Client: What surface of the target does this binder cover?

Consultant: A mostly helical patch of a sulfotransferase domain-containing protein from Flavobacteriaceae, mixing aromatic, aliphatic and charged side chains. The complexes we discuss are models, and every outcome is predicted from them rather than measured.

Client: The target sequence is: MKLHNHAKANQKTVYCISPYKTGTTYLSSCFSSNIAKHEPIHYTTYKSLDEDFDTYFTKRLNYLNLKLECSGSWSAYVEELVNHKIAKDLDYICVLRSPSSWVTSVINYWNKPNMLKFHFDIPLEHFWKQKVGVNLRDFEIGVHSKKNQEIIDKLVKFYFDFTEKTALLENITYIRLKDLKESLPLVESLIEENATTKDSWKRANLKKKFIYKNDMIDEKYKRLTKRLINSRNPKMAS

The starting minibinder, 74 residues long, is: GKAKIDVKLKDEGVDVEDKIETDDPKIKLKLYEELKKIVFDYLYLMQWAKSDEEVDKHTKEFFEKVEKLVEKYN

The two are predicted to dock like this:
Amino acid sequence: MKLHNHAKANQKTVYCISPYKTGTTYLSSCFSSNIAKHEPIHYTTYKSLDEDFDTYFTKRLNYLNLKLECSGSWSAYVEELVNHKIAKDLDYICVLRSPSSWVTSVINYWNKPNMLKFHFDIPLEHFWKQKVGVNLRDFEIGVHSKKNQEIIDKLVKFYFDFTEKTALLENITYIRLKDLKESLPLVESLIEENATTKDSWKRANLKKKFIYKNDMIDEKYKRLTKRLINSRNPKMAS
Amino acid sequence: GKAKIDVKLKDEGVDVEDKIETDDPKIKLKLYEELKKIVFDYLYLMQWAKSDEEVDKHTKEFFEKVEKLVEKYN
């Protein structure tokens, strides 16, 4: 690894900053790996950003030299992106997923048996515990408990707080998850590259052990995201 | 049996691919947790290395730590 050999990037990386489980793997996998990546340098990103965000963001951007990066980690650093001399002017994508669907996906994914894989464990410690304040492995599927409700409440609070903070980013594009495939030409235009496939992977029909459904929270989120979309492109809202 | 750890540097040293081979689940878990720390520390040092000499030093020390980890459980 040669981060010290500072080849300055000439590219403006577009960042998809949506949290884990919002469809970011699909988006990055539509392009060749030298154009787009999902969660590159995932293992050490949190520690390095927390230690020296200003220096590490620039160093990482120049090394990766991507046209598109899709990393759930960025959802914990929106304020830092807003205040960074380079990042504040970059283009961003936020994929919007209903809170009920998102909470369902998060809990089912991190309640799988321990896989002994770094990409599974790194977010548990450095994102969910450290940034969101939840231990997802404490969630007991099939049990109605105060602890389960506290985990859900913290997930929902984080998701709303994150989504509201994205309004601070000057150049952000919102895409609803249901429209992600149809929005691929918009992404192509933003990164100035053509996708190599539109069918990069098919969702597995996995048996869901847990389902979260809250129509009131979902409706509140719809109102929030409608305001955000309208503030950026009123004609797209129609 | 004997524990074996196979590691390969990937993505120009920004990632590590590892394989842990042992038939004892408790030993596998302990090896995994110790290897995770060794890998995390190595990749962090590589992110902040200032020269090719530092890269070579960190890489040598990484493989020595992996070798010692395997020896610890054999």

What does V14F+Q47F do?

Consultant: Predicted binding is stronger, and this becomes the baseline. On the binder's second strand, F14 keeps valine's contact with target Y63 and adds L3 and I41. On its first helix, F47 trades glutamine's hydrogen bonds for packing against target I41, Y56, K59, R60 and Y63. The rings probably bury more nonpolar surface, though neither earns the credit alone.

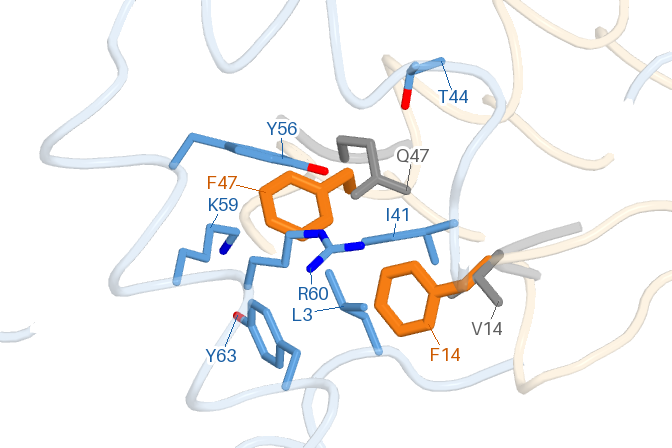
V14F+Q47F near target L3, I41, Y56 and Y63, with old side chains gray, new ones orange and target residues blue. Throughout, dashed lines are the polar contacts of just the one model drawn; the text goes by what most predictions agree on, which may be fewer bonds.

Client: And W48H, in the first helix?

Consultant: The modelled interface deteriorates sharply. Histidine preserves the hydrogen bond to target S48 but loses tryptophan's contacts with T55, Y56 and K59. That suggests the large ring's coverage matters, so W48 stays.

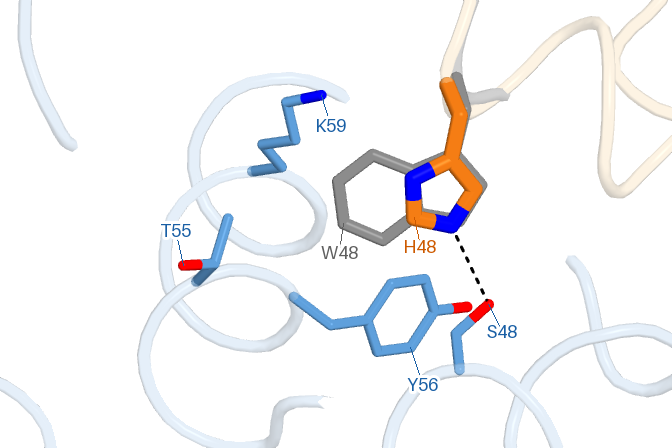
W48H beside target S48, T55, Y56 and K59.

Client: What about V39M, in the same helix?

Consultant: This variant is expected to be a weaker binder. Both side chains rest against target F118, so the contacts offer no clear explanation. Compact valine may simply fit better than flexible methionine.

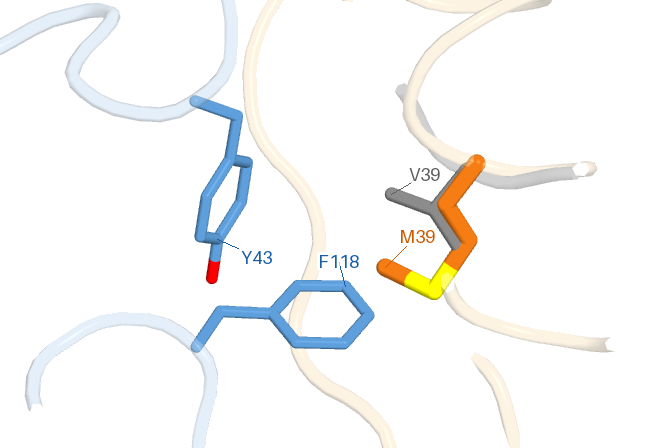
V39M with target Y43 and F118.

Client: How does L9R+F47L fare?

Consultant: It is disfavored by the calculation. On the first strand, arginine loses leucine's contact with target M1 and finds no stable partner. L47 reaches target L3 and Y56 and bonds to K59 through its backbone, but gives up I41, R60 and Y63. Either loss of packing could be responsible.

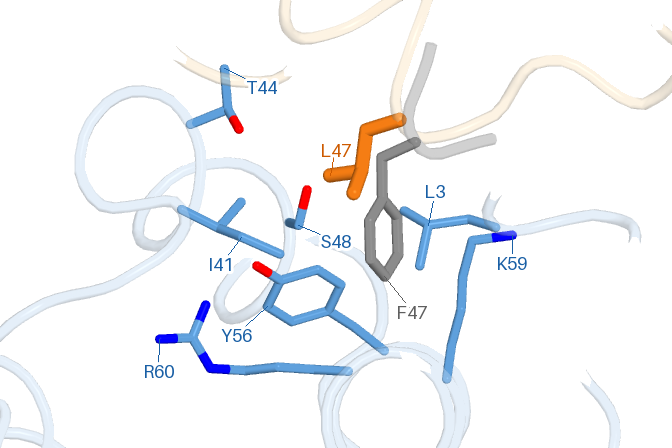
F47L among target L3, I41, Y56, K59 and R60.

Client: What happens with F40M+K50Y?

Consultant: Predicted binding is about the same, so the baseline stands. In the first helix, F40 meets target Y43 and I122, whereas methionine meets I122 and H126, perhaps an even exchange. Loop residue 50 goes from grazing target H4 to having no lasting contact.

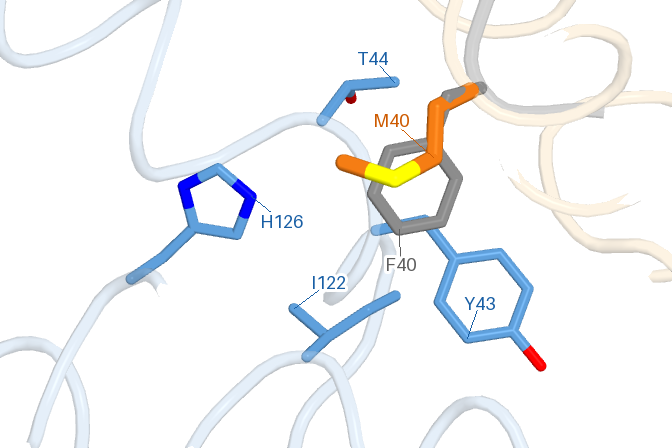
F40M near target Y43, I122 and H126.

Client: And D18Y, on the second strand?

Consultant: The modelled interaction gets stronger, and Y18 joins the baseline. Tyrosine keeps aspartate's contact with target F118 and adds a hydrogen bond to the L116 backbone. An aromatic ring is plausibly a better neighbor for phenylalanine than a carboxylate, while still offering a polar tip.

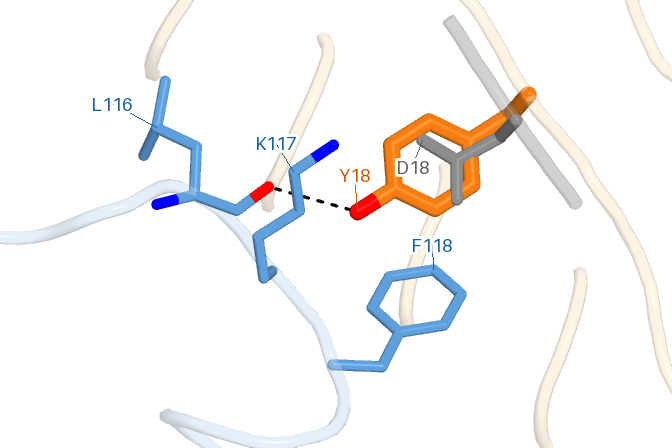
D18Y beside target L116, K117 and F118.

Client: What comes of E12Q+L43A?

Consultant: The modelled interface improves, and both replacements carry forward. Loop residue E12 only brushes target M1 and Y63, while glutamine hydrogen-bonds to the M1 backbone and to Y63. In the first helix, alanine still touches target Y43, as leucine does. Binder F14 also gains target T44, and binder L35 gains F118. The new bonds, the reduced bulk or both may help.

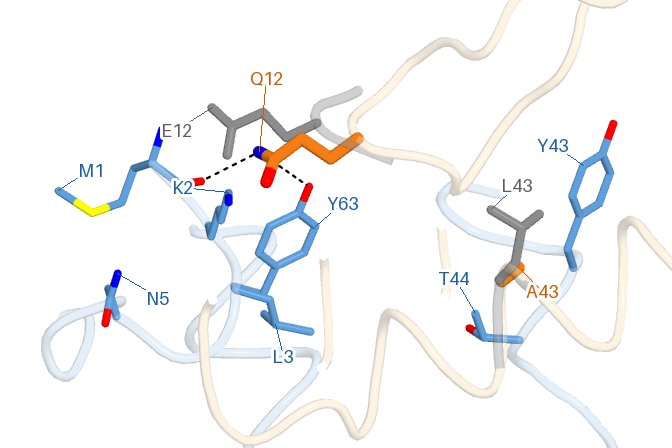
E12Q+L43A with target M1, Y43, T44 and Y63.

Client: How about L35F+K50L?

Consultant: The calculation has no real preference, so neither is kept. Position 35, in the first helix, lies against target F118 with either hydrophobic side chain, and position 50 stays at the fringe of target H4.

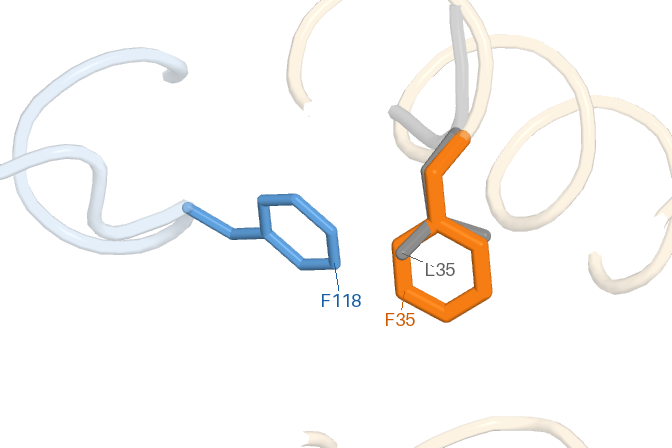
L35F next to target F118.

Client: What does Q12R do?

Consultant: Predicted binding hardly changes, and Q12 stays. Arginine exchanges both hydrogen bonds for contact with target H4, while binder D11 picks up a bond to target Y63. Glutamine's particular bonds therefore seem replaceable.

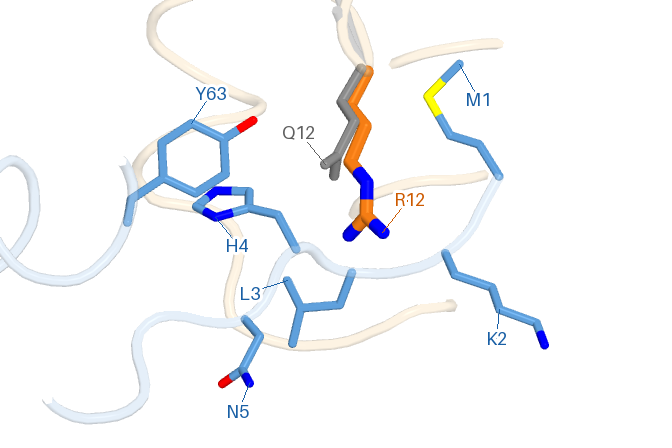
Q12R near target M1, H4 and Y63.

Client: And K28R, in the first helix?

Consultant: The modelled interaction is essentially unchanged. Both long, positive side chains lean on target L116, and no other contacts shift. The baseline keeps lysine.

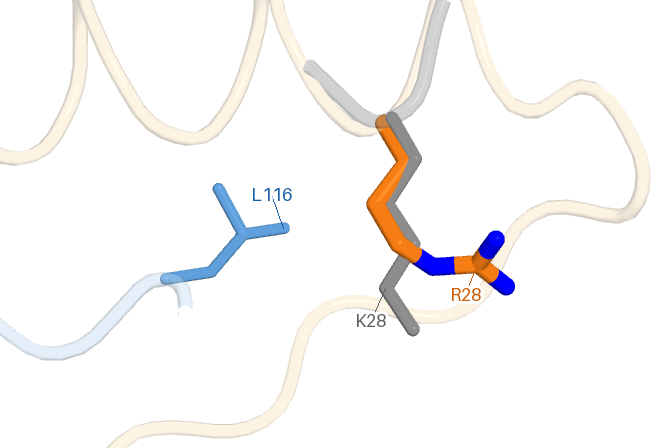
K28R beside target L116.

Client: What is the outcome for D15Y+L35M?

Consultant: Predicted binding is weaker. On the second strand, D15 hydrogen-bonds to target Y43, which tyrosine scarcely reaches. Methionine loses leucine's hold on target F118, and binder Y18 and Y32 each lose a bond to the target backbone nearby. Either replacement could account for the decline.

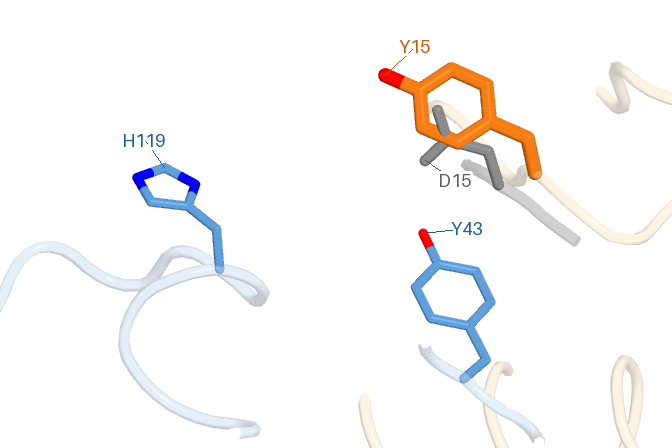
D15Y with target Y43 and H119.

Client: How does K36Y+D52I compare?

Consultant: It is expected to be a much weaker binder. In the first helix, K36 forms salt bridges with target D121 and E125. Tyrosine forfeits them, though it keeps F118, adds I122 and bonds to H126. In the second helix, isoleucine swaps aspartate's salt bridge to target K2 and hydrogen bonds to H4 for contact with L3. The added packing apparently cannot make up for the lost polar pairings, but each site's share is unknown.

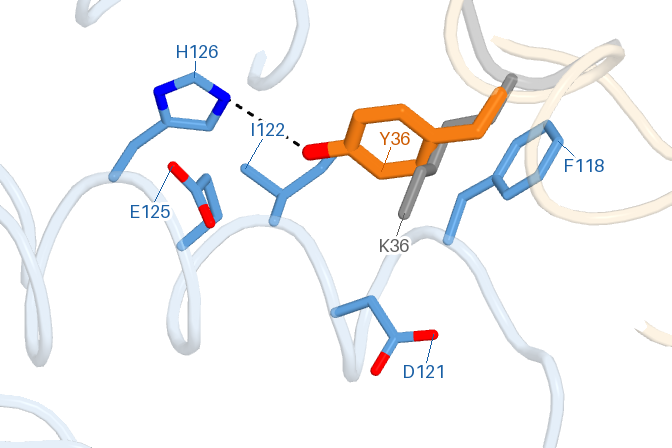
K36Y among target F118, D121, I122, E125 and H126.

Client: What about A49D, in the loop between the helices?

Consultant: The modelled interaction gets weaker. Alanine only skims target H4 and K59, and aspartate only H4, so direct contacts explain little. Farther away, binder F14 loses target T44 and binder K36 loses its bridge to E125, possibly reflecting a shift in how the binder sits.

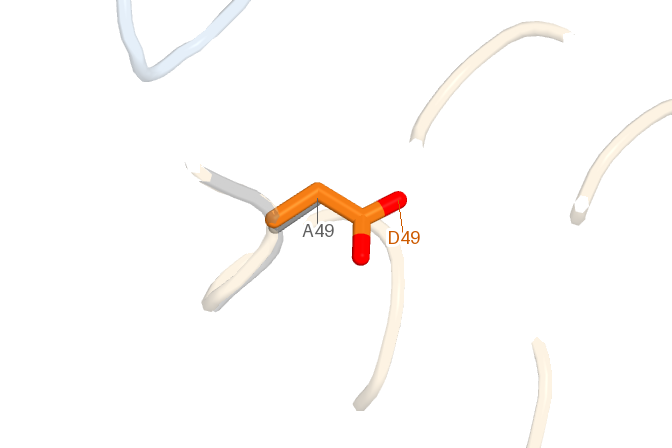
A49D, with no target residue close enough to draw.

Client: And F14R+L35D?

Consultant: The calculation strongly disfavors this pair. Arginine leaves phenylalanine's partners L3, I41 and T44 on the target, instead touching H4 and Y63 and bonding to the backbone of Y63 and L64. Aspartate loses leucine's contact with target F118. Placing charges at two largely nonpolar sites is the likely cost, though their effects cannot be separated.

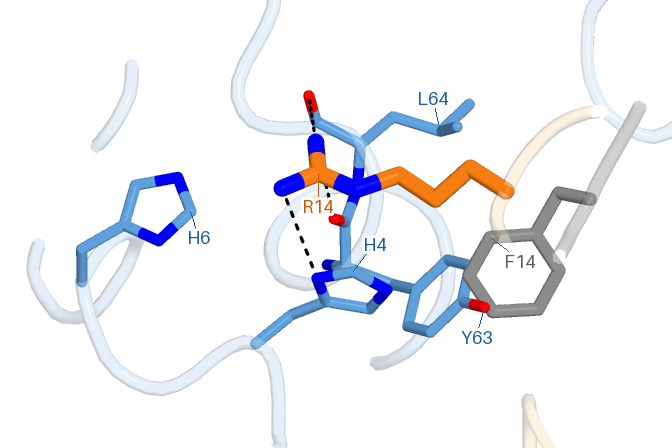
F14R near target H4, Y63 and L64, with the old binder laid onto the new pose.

Client: What does V55Y do in the second helix?

Consultant: Predicted binding stays about level, so valine remains. It hardly reaches target K2 and H4, while tyrosine lies against both and hydrogen-bonds to L3 and H4. Binder D52 loses its backbone bond to target H4, which may offset the gain, but the contacts don't fully explain the tie.

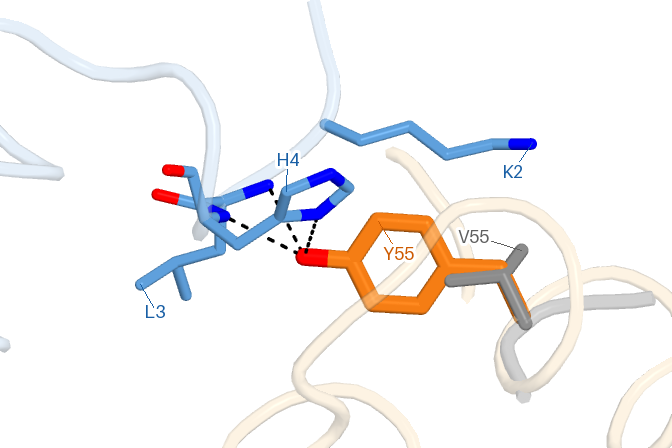
V55Y beside target K2, L3 and H4.

Client: Which design is best overall?

Consultant: The one carrying E12Q+V14F+D18Y+L43A+Q47F. Its predicted binding is much stronger than the starting design's, and its interface is modelled with confidence.

Its sequence is: GKAKIDVKLKDQGFDVEYKIETDDPKIKLKLYEELKKIVFDYAYLMFWAKSDEEVDKHTKEFFEKVEKLVEKYN

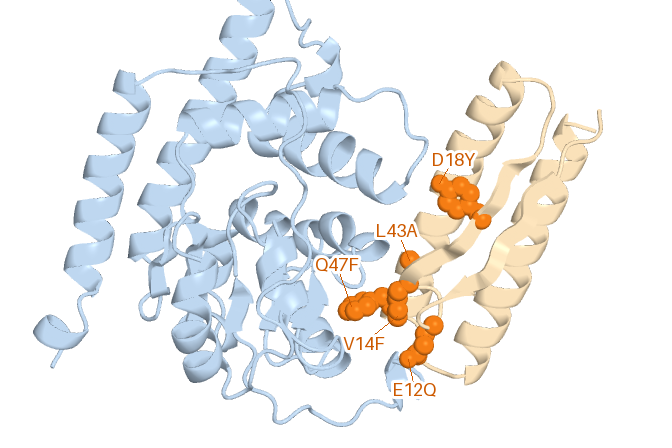
The final complex, with the target pale blue, the binder pale orange and side chains that differ from the start as orange spheres.

Client: So what does this target want from a binder?

Consultant: The predictions favor large aromatics at binder positions 14, 47 and 48, covering the target surface around L3, I41, Y56 and Y63. The evidence is most direct for W48, since the two phenylalanines only change alongside other replacements.

Around target F118, they favor tyrosine at binder position 18, valine at 39, and leucine or phenylalanine at 35. Binder Y32 also lies there and bonds to target D121, though no variant tests it. Between these patches, alanine suffices at binder position 43, at least alongside glutamine or arginine at 12.

The favored design also keeps its polar pairings: binder K36 with target D121 and E125, binder D52 with target K2 and H4, and binder D15 with target Y43. Binder positions 28, 40, 50 and 55 appear tolerant of the replacements tried.

The calculation argues against smaller side chains at 47 and 48, methionine at 39, aspartate at 49, and combinations that put charges on nonpolar contacts or trade those polar pairings for bulk.